Q: The target is aspartate 1-decarboxylase, with this sequence: MKLHIFKSKIHRATVTNADLYYEGSITIDMDLVDLAGMMPNEKVQVVNNNNGARFETYIIRGKRGSGTIQLNGAAARLASIGDEIIIITYAEMEPEEAKDYKPTVVLVDKKNRPKKIFQLGEETTPEEAPSLEQRN

The starting binder is this nanobody: EVQLLESGGGEVQPGGSLRLSCAASGFTFSDAPLHWYRQAPGKQREWVSTILPGGRIAYAESVKGRFTISRDNAKNTLYLQMSSLRAEDTAVYYCARMVIRYNPSLVWGQGTLVTVKP

Backbone model:
Amino acid sequence: MKLHIFKSKIHRATVTNADLYYEGSITIDMDLVDLAGMMPNEKVQVVNNNNGARFETYIIRGKRGSGTIQLNGAAARLASIGDEIIIITYAEMEPEEAKDYKPTVVLVDKKNRPKKIFQLGEETTPEEAPSLEQRN
Amino acid sequence: EVQLLESGGGEVQPGGSLRLSCAASGFTFSDAPLHWYRQAPGKQREWVSTILPGGRIAYAESVKGRFTISRDNAKNTLYLQMSSLRAEDTAVYYCARMVIRYNPSLVWGQGTLVTVKP
């Protein structure tokens, strides 16, 4: 039996554009895609910290180094420019494989530049735990 | 079969400099994001720096201004130039590369020890 296991995320990214008239997708700077171990056409879950929206879409290529995070098509109605989002991928794994798997987190700054890159599953002290009340 | 081999570690005085090298094989070097991580005794492994295929570079705040990451695509070699070294920089340094599959993971070298002696 395979489980859907948290694979990787781009954490606290800033939406840079929303284009209702482009085909449904999320455009992501390919440098971030590579760092998070994601691929074009891969399904992602998007969580919007500003409005609580949670939806699924797929990645299309954004220009490297641009910091682009753009929501396209119907997804453009679920976010505004400047919103903070989390872009999450999952993988199918057998339970034995999943037991030791460590997801990758790419934390970015407000310009969508890498700020910290780490794997979850390391022991976290209380003072290292992120606050849910961190910046919008 | 990705292979990463770090070298260039050693002992150095505070304020000194070292250059670490990472010889890489088994992948298209110029297309891969490449990283340095370090692990001090009794501590968790921490991210130090990244260089991206397009040449964009990021540093952890603790090393910014003192460390410089670079690569030589002709030699398939990643470098970390360390300067203004401090006691807290003492660690085993690892180069790393993300392997992209449906189970992506970081691939590590064996590490090279840097010791900053008082």

A: All structures and outcomes discussed here are computed predictions, so real binding may differ.

Q: Numbering each chain sequentially, what does L106R do in the binder's CDR3?

A: L106 rests against target Q119. The change is predicted to destabilize the complex relative to the starting design, which remains the reference. The mutant cannot be placed reliably on the target, so there are no contacts to explain why.

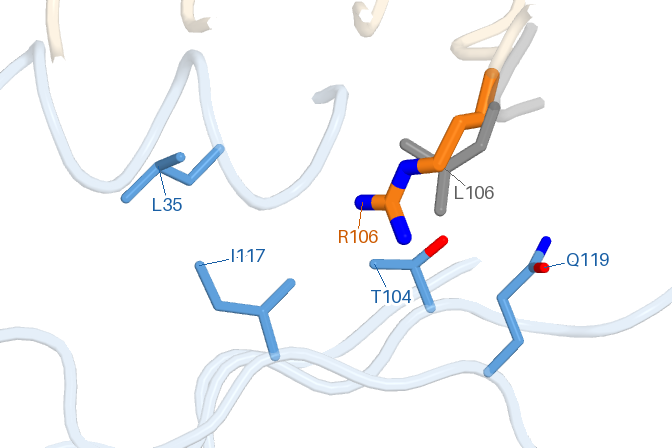
L106R laid onto the reference pose, with the old side chain gray, the new one orange and target L35, T104, I117 and Q119 blue. Here and below, any dashes link polar atoms that lie close in one sampled model; the discussion ignores those that don't recur across predictions.

Q: What about Y102A, in the same loop?

A: Y102 only grazes target K7 and A91. Predicted stability is essentially unchanged, and the reference stays. Alanine makes no lasting contact, which suggests that the ring contributes little in this pose.

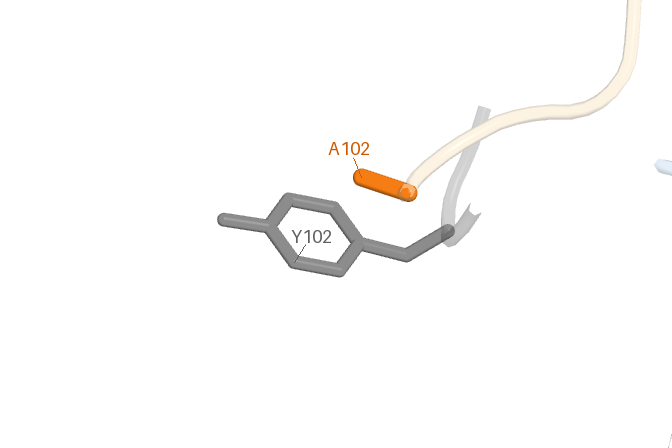
Y102A, with no target residue near enough to be drawn.

Q: How does P33N in CDR1 fare?

A: P33 lies against D34 and L35 on a target helix. Asparagine is predicted to destabilize the complex. It touches only L35, and its polar amide may be a poor substitute for proline's nonpolar ring.

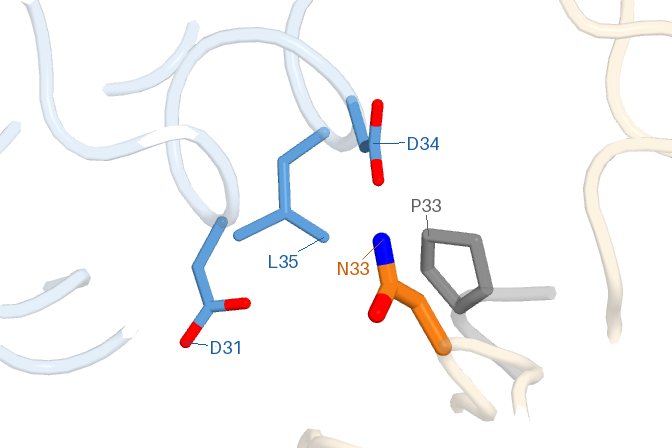
P33N beside target D31, D34 and L35.

Q: And P33H?

A: This replaces the same proline beside target D34 and L35, and is predicted to destabilize the complex severely. No dependable pose emerges. Perhaps a broad, polar ring is hard to fit against the helix.

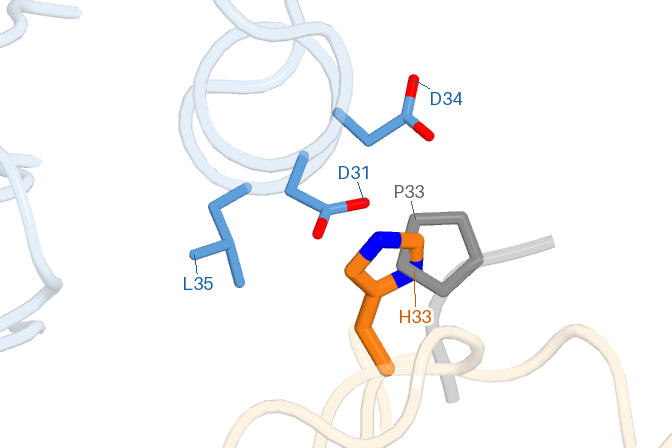
P33H beside target D31, D34 and L35.

Q: What happens with L52Y in CDR2?

A: L52 sits against target D31 and L35. Tyrosine is predicted to destabilize the complex. It touches D31 and hydrogen-bonds to its backbone, but leaves L35. In the binder's framework, W47 gains contact with target P114 and a backbone hydrogen bond with target I117, while Y37 loses its own bond to I117. The larger ring may reseat the binder at a cost that the new bonds do not repay.

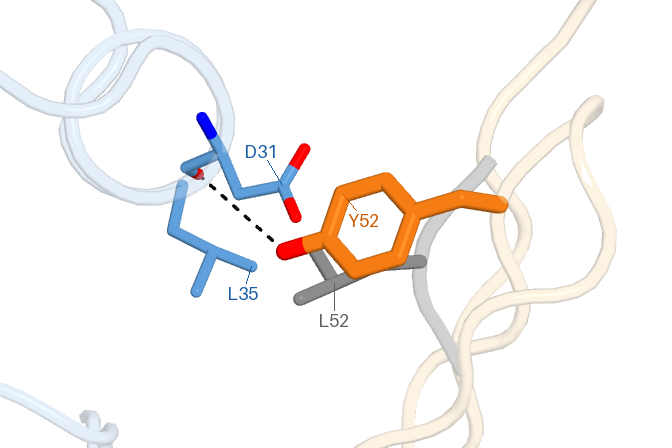
L52Y with target D31 and L35.

Q: What does L106D do?

A: It replaces the leucine next to target Q119 and is predicted to destabilize the complex. Aspartate finds no steady partner, and binder P104 loses both its contact with target K7 and its backbone hydrogen bond to target Y101. Since either charge does worse than leucine, this position probably prefers a nonpolar side chain.

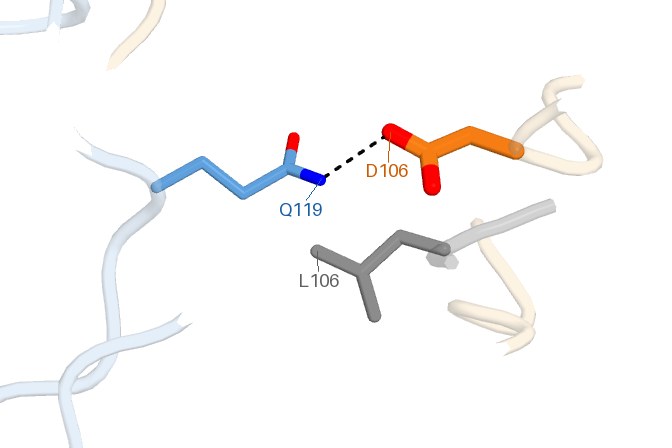
L106D with target Q119.

Q: How about R56S in CDR2?

A: R56 forms a salt bridge with target D31, and also lies against target G65 and hydrogen-bonds to its backbone. The mutant is predicted to destabilize the complex. Serine hydrogen-bonds to D31, but it likely lacks the charge and reach to engage the helix and the G65 loop together.

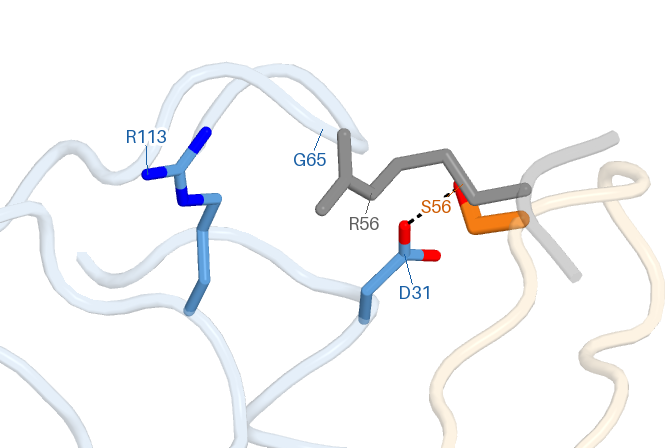
R56S among target D31, G65 and R113.

Q: And R56D?

A: The same arginine links to target D31 and G65 are at stake. Aspartate is predicted to destabilize the complex greatly. The binder's placement becomes uncertain, plausibly because a negative charge would repel D31.

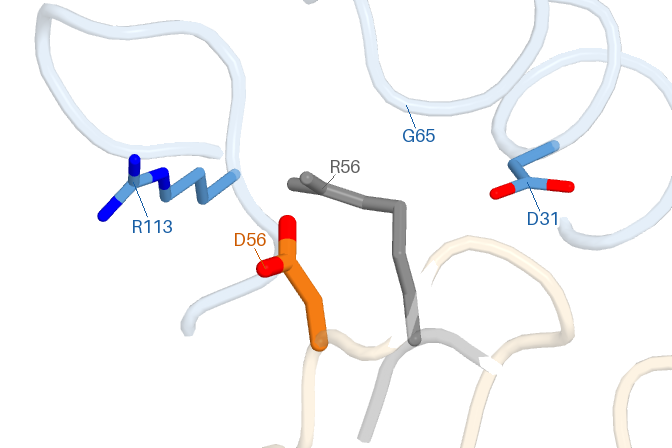
R56D among target D31, G65 and R113.

Q: What comes of L52G?

A: Removing the side chain that meets target D31 and L35 is predicted to destabilize the complex sharply. There is no trustworthy pose to inspect, but glycine presumably leaves a gap and loosens CDR2. Together with the tyrosine mutant, this points to a medium-sized hydrophobic residue here.

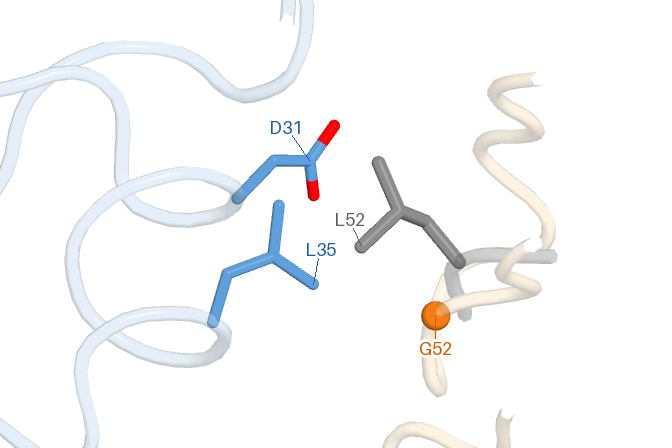
L52G with target D31 and L35.

Q: What is the effect of P33I?

A: The reference still has proline against target D34 and L35. Isoleucine is predicted to stabilize the complex greatly, and this mutant becomes the reference. I33 touches only D34, and the pose shifts. Binder W47 gains target P114, binder Y102 makes a backbone hydrogen bond to target K7, and binder P104 reaches target A36 while losing its backbone bond to target Y101. A branched nonpolar side chain may seat the whole binder better, since the local contacts alone do not explain the gain.

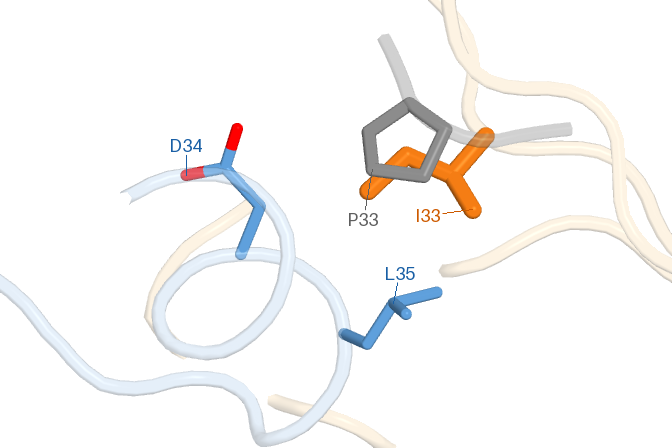
P33I beside target D34 and L35.

Q: With I33 in place, what does P104L do in CDR3?

A: P104 nestles among target K7, A36, G37 and T104. Leucine is predicted to destabilize the complex strongly. It keeps G37 and T104 and makes a backbone hydrogen bond to target Y101, but loses K7 and A36. Binder Y102 also loses its backbone bond to K7. Proline's compact, rigid ring probably holds the loop in a shape that suits this surface.

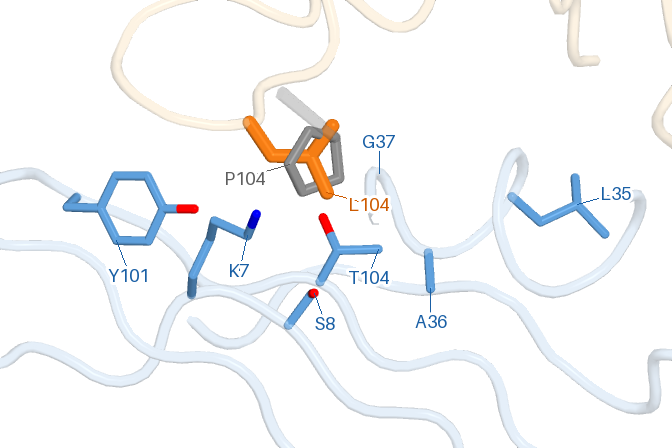
P104L amid target K7, S8, L35, A36, G37, Y101 and T104.

Q: And P104S?

A: Again the proline starts against target K7, A36, G37 and T104. Serine is predicted to destabilize the complex, though less than leucine. It hydrogen-bonds to target Y101 and T104, with a backbone bond to T104 as well. These polar links apparently cannot replace the ring's fit and stiffness.

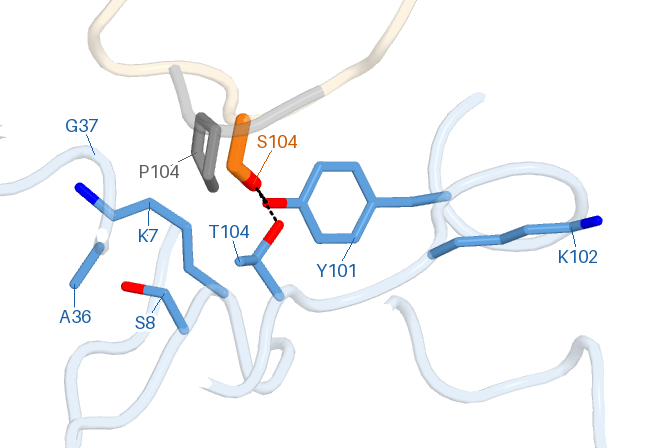
P104S amid target K7, S8, A36, G37, Y101, K102 and T104.

Q: How does R56K compare with the reference?

A: In this pose, R56 makes its salt bridge with target D31, hydrogen-bonds to the backbone of target R64 and touches target G65. Lysine is predicted to destabilize the complex severely, leaving no reliable placement. Positive charge alone seems insufficient. Arginine's flat guanidinium group, with its several hydrogen-bond donors, may be what lets it span helix and loop.

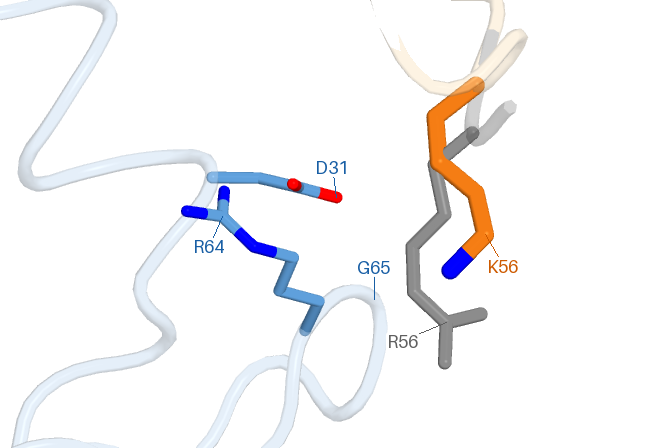
R56K with target D31, R64 and G65.

Q: What about M98L in CDR3?

A: M98 only brushes target D34, L35 and G37 in the reference. The change is predicted to destabilize the complex greatly. Leucine does settle against L35, so the contacts do not account for the loss. One possibility is that the space needs methionine's flexible, unbranched shape.

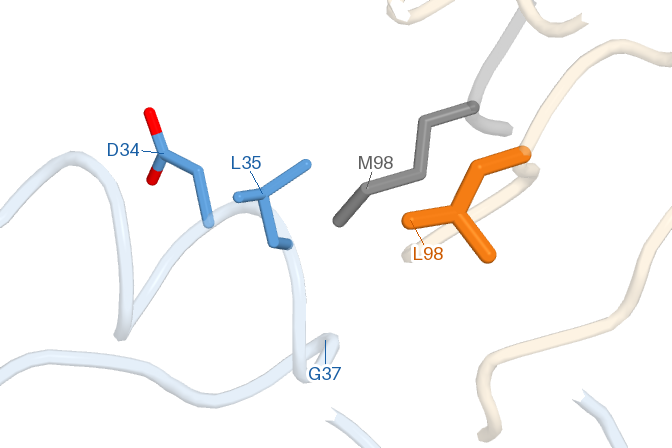
M98L near target D34, L35 and G37.

Q: What does A58F do in CDR2?

A: A58 touches target P114. Phenylalanine is predicted to stabilize the complex, and this mutant becomes the reference. The ring keeps P114 and extends to target D31 and L35, probably filling space between that loop and the helix. Nearby, binder T50 gains target L35, binder L52 trades L35 for target D34, and binder R56 leans on D31 in place of target G65.

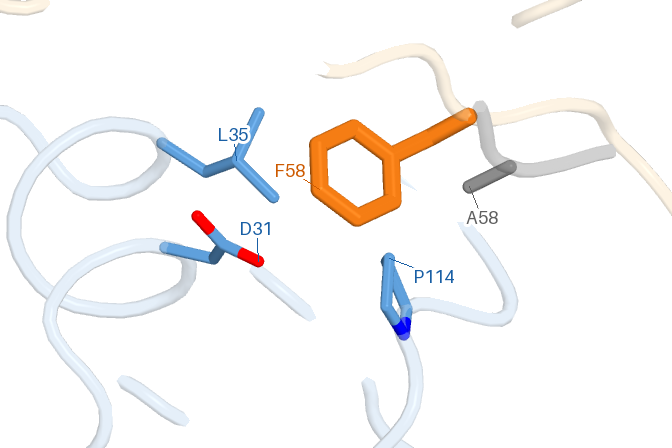
A58F with target D31, L35 and P114.

Q: Which design comes out best overall?

A: P33I+A58F, which is predicted to stabilize the complex greatly relative to the start, with a confidently modelled interface. Its sequence is: EVQLLESGGGEVQPGGSLRLSCAASGFTFSDAILHWYRQAPGKQREWVSTILPGGRIFYAESVKGRFTISRDNAKNTLYLQMSSLRAEDTAVYYCARMVIRYNPSLVWGQGTLVTVKP

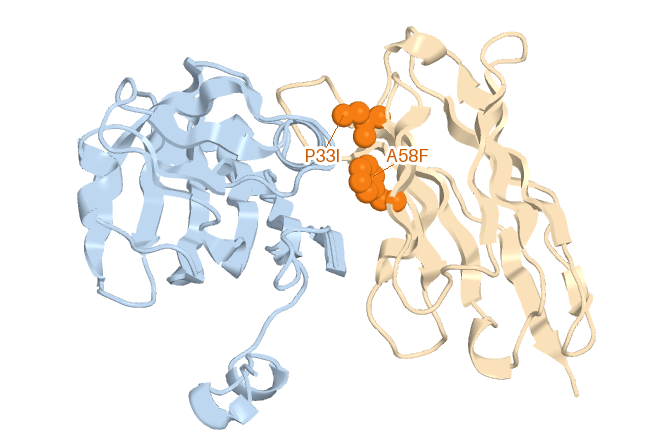
The whole complex, with the target pale blue, the binder pale orange and the side chains of P33I+A58F as orange spheres.

Q: What does this target want from a binder?

A: The predictions favor nonpolar cover over the target helix bearing D31, D34 and L35. On the binder, that means isoleucine at 33, leucine at 52 and phenylalanine at 58, whose ring also reaches target P114. They favor arginine specifically at binder position 56, paired with target D31.

In CDR3, they favor methionine at 98, proline at 104 against target K7, A36, G37 and T104, and leucine at 106 beside target Q119. Binder Y102 bonds to target K7 through the backbone and touches target M39, though its ring seems dispensable in the starting pose. Framework Y37 and W47 engage the target strand around I117, but no mutant tests them.

The predictions argue against polar residues at binder position 33, glycine or tyrosine at 52, and charge at 106. They also disfavor replacing binder P104, and even the conservative-looking R56K and M98L. New hydrogen bonds are not expected to help here when they come at the expense of close nonpolar fit.